# Fitting an antibody to a polar face of a streptococcal DUF6287 protein

This site on a DUF6287 domain-containing protein from Streptococcus posed a familiar problem: a few hydrophobic side chains lay among serines, threonines, histidines and aspartates. A binder covering such a surface has to make up for the water it strips from the polar groups. All structures here were computed, and every binding outcome was a prediction drawn from a modelled interface, with nothing measured.

Target sequence: MDISAIQNGDFSSVAGTWRNPTGIEFTFDKNGLVSDHSKISIEYAREIDHYLKASSVSKDGGAGAAIAFLPAGIPITMSVTSSSDNGYTDPSDTTQDRLWFGQQLINGHTDGFFYKVE

Starting antibody Fv: VH: QVQLQQSGPRLVRPSQTLSLTCAISGDSVNSQLTLWSWIRQSPSRGLEWLGRTLPFPDRSNDYAVSVKSRITVNPDTSRNQFTLQLNSVTPEDTALYYCARKTIGASGLDIWGQGTLVTVSS VL: QSALTQPASVSGSPGQSITISCTGTSSNIGKYNYVSWYQQHPDKAPKVLLYEVNIRASGVSSRFSGSKSGNTASLTISGLQAEDQADYHCSSYAGSGVMVFGGGTKLTVL

Structure prediction before any mutation:
Amino acid sequence: MDISAIQNGDFSSVAGTWRNPTGIEFTFDKNGLVSDHSKISIEYAREIDHYLKASSVSKDGGAGAAIAFLPAGIPITMSVTSSSDNGYTDPSDTTQDRLWFGQQLINGHTDGFFYKVE
Amino acid sequence: QVQLQQSGPRLVRPSQTLSLTCAISGDSVNSQLTLWSWIRQSPSRGLEWLGRTLPFPDRSNDYAVSVKSRITVNPDTSRNQFTLQLNSVTPEDTALYYCARKTIGASGLDIWGQGTLVTVSS
Amino acid sequence: QSALTQPASVSGSPGQSITISCTGTSSNIGKYNYVSWYQQHPDKAPKVLLYEVNIRASGVSSRFSGSKSGNTASLTISGLQAEDQADYHCSSYAGSGVMVFGGGTKLTVL
């Protein structure tokens, strides 16, 4: 995973299909999220604690979500939602690259984390 | 404050299509990572998960094996709602039908509609 | 997929603790940590209490707790109160995008 390239609009390092523990899937190509309805916005993307925060936004209106691009070995932190660390521990498998999608971090909650399948 | 308001017929004849609507207020059917679900409840079967739609970020649907050949769940952006269609109903489809919301990365089925009792009989 | 088995009824006195079991298989509860519990009062929609086995939903009392061992999940209600009298439903992810429910348990507070 190359978060500097992603921040500049090159999603090649995350291209492929990503799946959460309950079978929800998303696909990326070099240009971003493969979707008729959503896109990744990098306009205000920023590096936080060695991972990249951006946004997933609807092409049709509606509430967006935060997305975090999490390289292997780098835990997600409460800074992703501009919150202080209050004992949050990343429950994901940090030995792998992960994506996190959500509005807020909830301690122990795992289905917001996506892992590459191919 | 998010609310789900159900509407639809209370009596359907066998072999017809059951159609129910779930109107959303305080949220959008287009909200990212949100599964819009249908569940039914009967005395003989208890709660039965029927299926859901995930319109965003990438549209997908999942349905229970028992109804997979007959069910469709669709979002409706223009009316901020989602629908259930269940084809070829029989009296065994008589139940109290609920719509419910689940957001990926959040709690389980956290917002439920009020329920619609549907009777299938001639 | 298979249904989850719950006792049809349980009872307890105010102030006591009770436990409701939910038994599945190695294809659902035994494989995944996506068990939820719902409370349902008469003529009301279900309300989520717990998800992911033991995480309390927002606003749910710490008197409600959950656990899982093997193919069986458990809901424990401590300090039982009259308003806890309701039906309780468990659910589990069952693979391939499918969720299943238990048959429900009627809790009577004596």

HC and LC mark the binder's heavy and light chains, each numbered sequentially. Every mutant was built on, and compared with, the best design so far, called the incumbent.

## The heavy-chain loops

The model suggested that R to W at HC position 59 left affinity far higher than before. In CDR-H2, the arginine had rested against target H37, which the tryptophan only grazed. Meanwhile HC Q32 traded packing on target G64 and A65 for packing and a hydrogen bond at V57, and HC L33 exchanged target F26 for G102. The local contact did not explain so large a gain, which may have been indirect. This mutant became the incumbent.

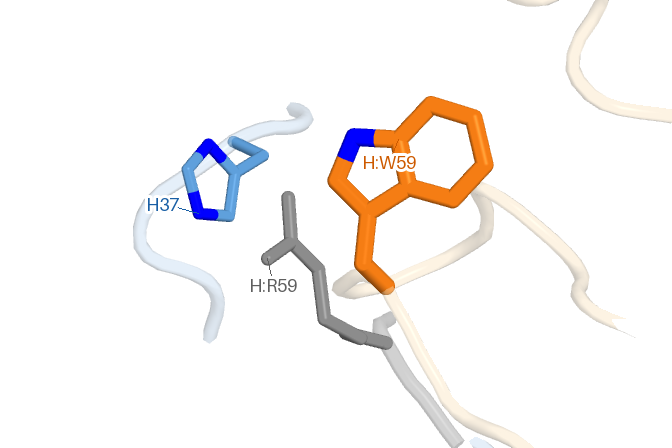
R to W at HC position 59 beside target H37, with the old side chain gray, the new one orange and the target blue. Throughout, dashed lines are the polar contacts of just the one model drawn; some don't hold up in repeat predictions, and the text doesn't count them.

With Q to F at HC position 32 and S to G at HC position 107 in place, the binder was predicted to underperform the incumbent. The CDR-H1 glutamine had hydrogen-bonded to target S38, S56 and the V57 backbone. Phenylalanine covered more surface, and its backbone bonded to target A63, but the ring could not replace those polar contacts. HC position 107 only brushed target H109 either way, so the lost bonds were the likelier cause. Neither replacement was kept.

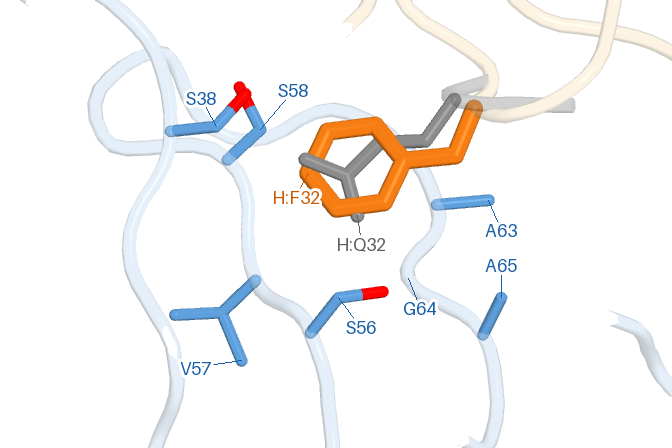
Q to F at HC position 32, with target S38, S56 to S58 and A63 to A65.

The mutant with K to R at HC position 102 was expected to bind about as well as the incumbent. Both side chains formed a salt bridge from CDR-H3 to target D111, suggesting that either positive group could serve. Lysine stayed.

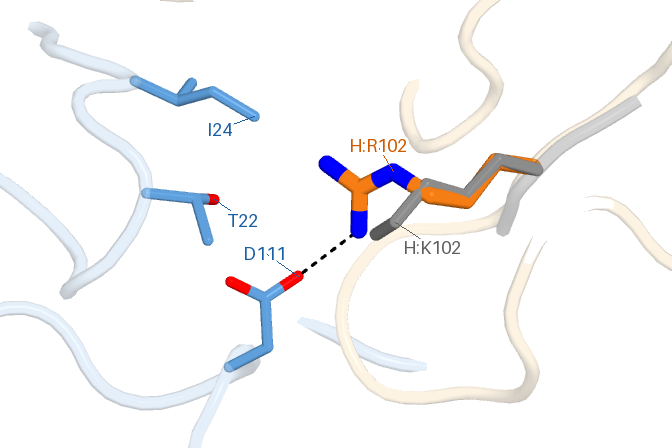
K to R at HC position 102, with target T22, I24 and D111.

## The light chain around target T22

For Y to R at LC position 34, predicted binding fell sharply. The CDR-L1 tyrosine had lain against target P21, T22 and D111 while hydrogen-bonding to T110. Arginine added a salt bridge to D111 but lost P21, and the bonds from HC G105 to target D111 and from LC E52 to the target T110 side chain disappeared. A complementary charge apparently could not replace the ring's fit, and tyrosine was retained.

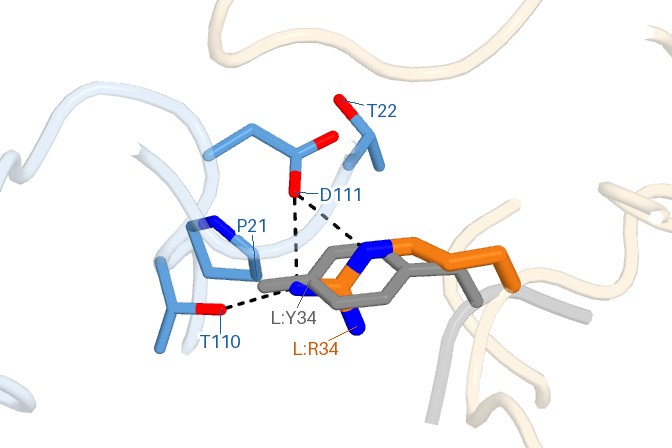
Y to R at LC position 34, with target P21, T22, T110 and D111.

The mutant with Y to S at LC position 93 behaved in the model as a severely compromised binder and was dropped. This CDR-L3 tyrosine had pressed against target T22 and hydrogen-bonded to its backbone. Serine, probably too short for either job, hardly reached it, and LC I55 also lost contact with target H109.

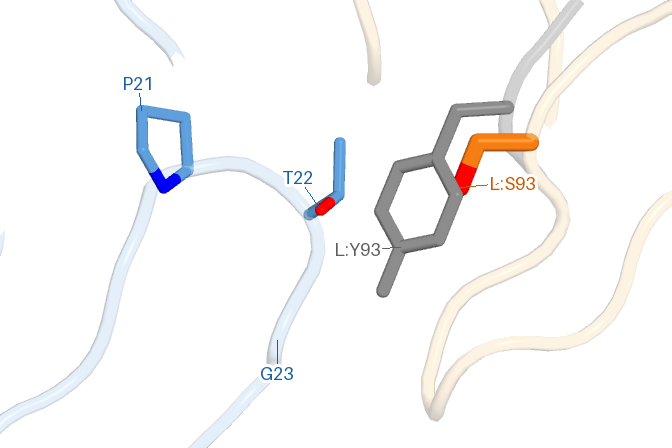
Y to S at LC position 93, with target P21, T22 and G23.

The model indicated that M to W at LC position 99 raised affinity. Methionine, also in CDR-L3, had made no lasting target contact, whereas tryptophan settled against target T22. The larger ring plausibly filled unused space, and this mutant became the incumbent.

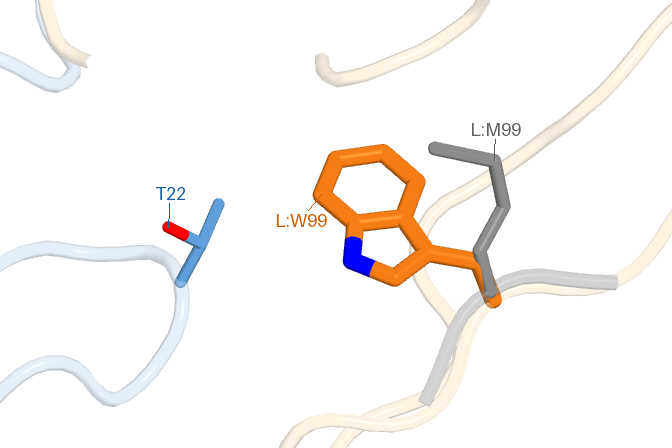
M to W at LC position 99, beside target T22.

## CDR-H2 and CDR-H3 against the target's loops

With D to S at HC position 58, the modelled binder fell short of the incumbent. Despite lying near the like charge of target D36, the CDR-H2 aspartate had hydrogen-bonded to S35 and the backbones of D36 and H37. Serine only skimmed these residues, and HC P57 lost its bond to target S38. New bonds from HC S31 and Q32 to the target backbone apparently did not compensate, so aspartate stayed.

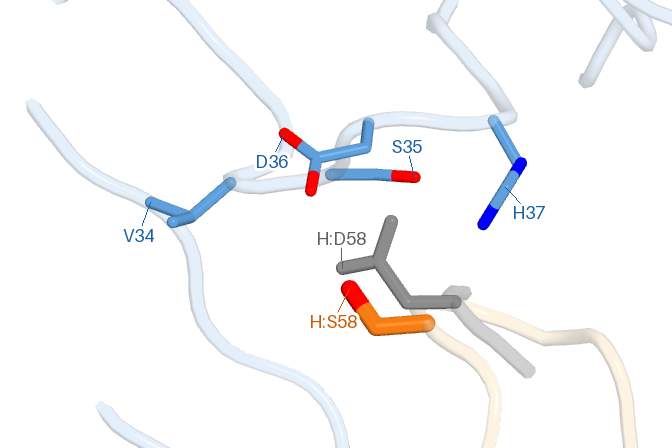
D to S at HC position 58, with target V34, S35, D36 and H37.

The mutant combining I to K at HC position 104 and A to Q at HC position 106 was predicted to be far less able to bind, and was discarded. In CDR-H3, isoleucine had leaned on target I24 and D111, while alanine had made only glancing contacts. The mutant could not be placed reliably, leaving its contacts unknown. Putting a charge against hydrophobic I24 was a plausible cost, but neither replacement was tested alone.

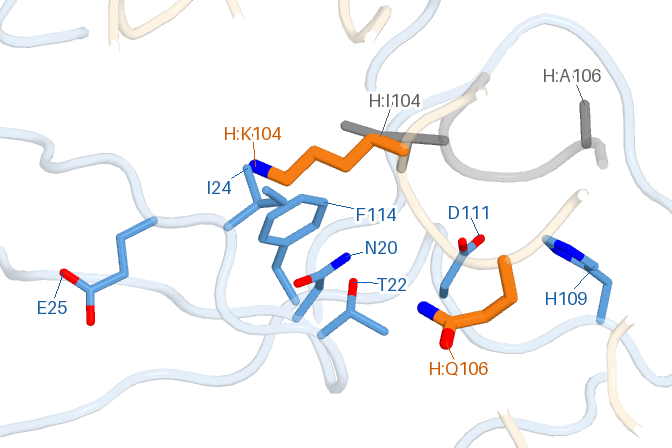
I to K at HC position 104 and A to Q at HC position 106, laid onto the incumbent's pose near target I24, H109 and D111.

## CDR-H1 and the light-chain loops

For Q to N at HC position 32 together with E to N at LC position 52, computed binding went down. The shorter HC amide still bonded to target S56 but no longer to S38 or the V57 backbone. In CDR-L2, glutamate had hydrogen-bonded to target H109 and T110, which asparagine scarcely reached. Lost reach at either position could have been responsible, and the incumbent stood.

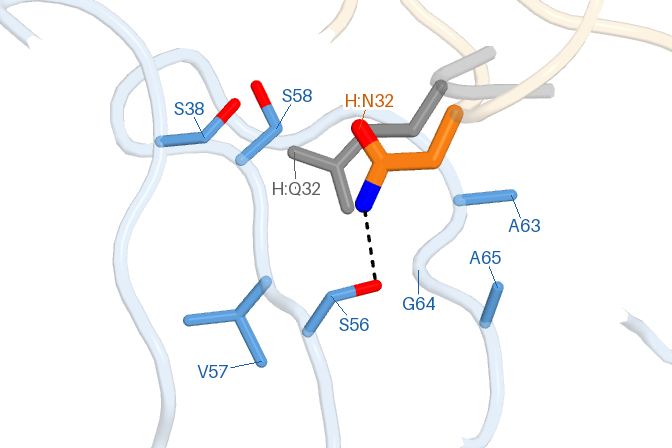
Q to N at HC position 32, with target S38, S56 to S58 and A63 to A65.

The mutant with I to L at LC position 55 behaved in the model as roughly the incumbent's equal. Both isomers sat against target G108 and H109, so this CDR-L2 contact seemed indifferent to branching. Isoleucine stayed.

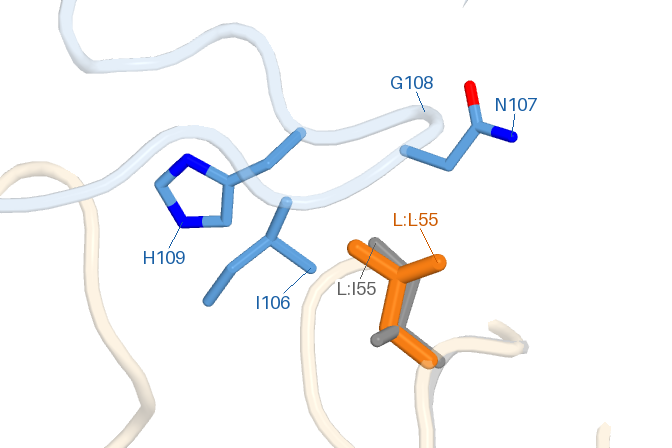
I to L at LC position 55, with target I106, N107, G108 and H109.

The model suggested that Q to F at HC position 32 plus A to Q at HC position 106 lowered affinity. Phenylalanine again gave up side-chain hydrogen bonds for packing, this time reaching target F101. HC Q106 bonded to target Q103, but HC N30 lost its bond to the target D60 backbone and HC P57 came away from target L33. The pair was dropped, adding to the circumstantial case for glutamine at HC position 32.

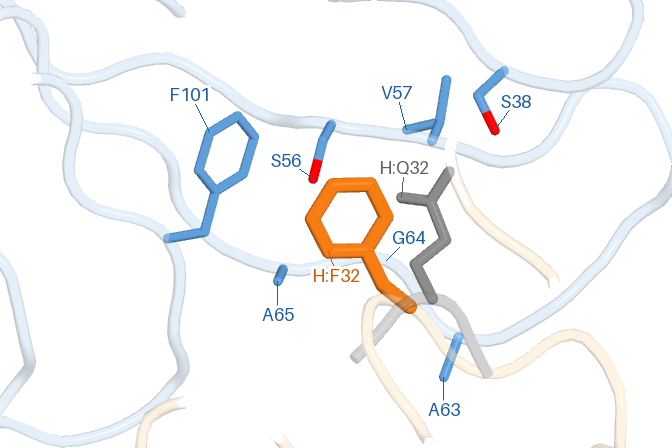
Q to F at HC position 32, with target residues including S38, S56, G64, A65 and F101.

With Y to N at LC position 93, the binder was predicted to trail the incumbent, so tyrosine stayed. Asparagine lost the bond to the target T22 backbone but kept some packing, and LC G97 gained a backbone bond to T22. That partial rescue may explain why the penalty was milder than with serine.

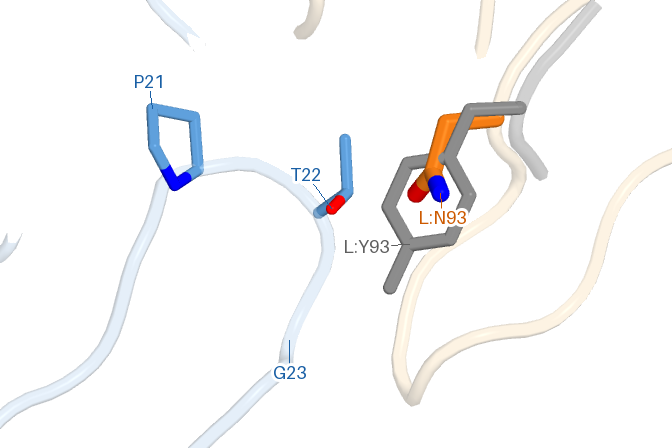
Y to N at LC position 93, with target P21, T22 and G23.

## The target's F26 patch and D60 loop

The mutant carrying N to K at HC position 30 and F to V at HC position 56 was expected to be far less able to bind, and was set aside. Lysine preserved the CDR-H1 bond to the target D60 backbone. In CDR-H2, phenylalanine had nestled among target F26, L33, S38 and F101, whereas valine reached only F26. Neighbouring HC P57 also lost target L33 and S38. The shrunken hydrophobic contact was the likelier cause, though it was not isolated.

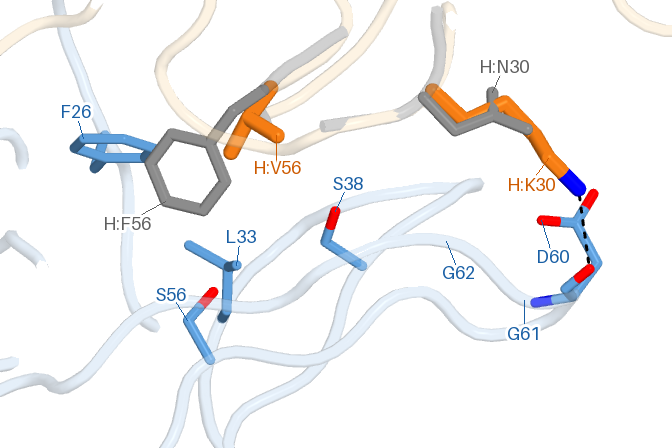
F to V at HC position 56 and N to K at HC position 30, with target residues including F26, L33, S38 and D60.

For P to G at HC position 57, predicted binding dropped steeply. Glycine kept the backbone bond to target S35 but lost the one to S38, along with proline's packing against F26 and L33. HC D58 also let go of target S35, and HC N30 lost its bond to target D60. Proline, which was retained, probably supplied both a hydrophobic surface and a stiff CDR-H2.

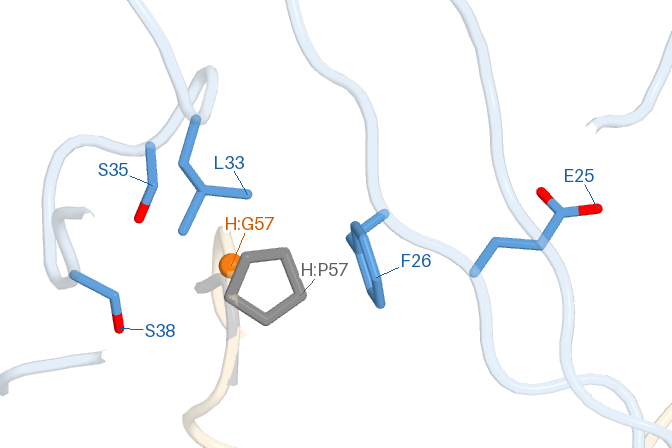
P to G at HC position 57, with target E25, F26, L33, S35 and S38.

The mutant with N to D at HC position 30 and Y to S at LC position 51 behaved in the model as an improved binder. Aspartate exchanged the bond to the target D60 backbone for bonds to H37 and S58 and contact with G62, despite D60's nearby negative charge. In the LC framework, serine replaced tyrosine's packing on target H109 with a hydrogen bond. Either could have supplied the gain, and both were kept.

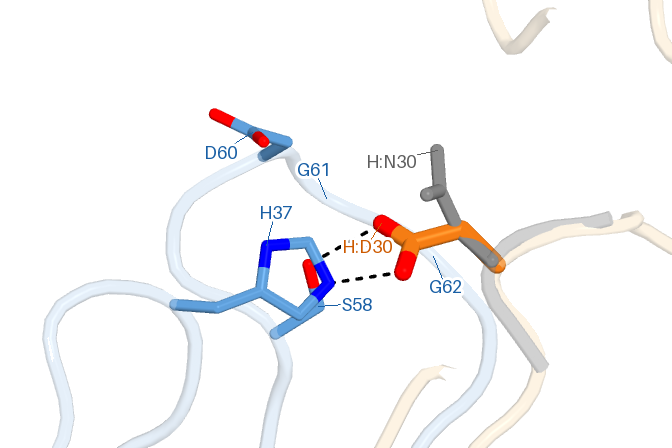
N to D at HC position 30, with target H37, S58, D60, G61 and G62.

## The whole interface

That mutant was the best overall and was predicted to bind far better than the start. It carried HC D30, HC W59, LC S51 and LC W99.

Final sequence: VH: QVQLQQSGPRLVRPSQTLSLTCAISGDSVDSQLTLWSWIRQSPSRGLEWLGRTLPFPDWSNDYAVSVKSRITVNPDTSRNQFTLQLNSVTPEDTALYYCARKTIGASGLDIWGQGTLVTVSS VL: QSALTQPASVSGSPGQSITISCTGTSSNIGKYNYVSWYQQHPDKAPKVLLSEVNIRASGVSSRFSGSKSGNTASLTISGLQAEDQADYHCSSYAGSGVWVFGGGTKLTVL

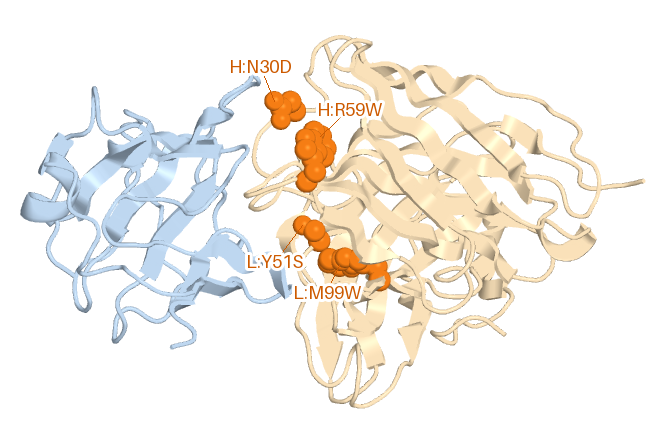
The final complex, with the target pale blue, the binder pale orange and side chains that differ from the start as orange spheres.

The predictions favored rings in two areas: HC F56 and P57 against target F26 and L33, and LC Y34, Y93 and W99 around target T22. They also strongly preferred tryptophan to arginine at HC position 59, for reasons the contacts left unclear.

Around those rings, they favored polar groups with enough reach to hydrogen-bond, notably HC D58 along target S35 to H37. Paired replacements gave less direct support for HC Q32, HC D30, LC S51 and LC E52, and for hydrophobic HC I104. Lysine or arginine served at HC position 102, as did isoleucine or leucine at LC position 55.

The predictions argued against shrinking the rings at the F26 and T22 patches, loosening CDR-H2 with glycine, or trading hydrogen bonds for bulk. Charge alone was a poor guide: a new salt bridge did not rescue the loss of LC Y34, while well-bonded binder carboxylates were tolerated beside the target's aspartates.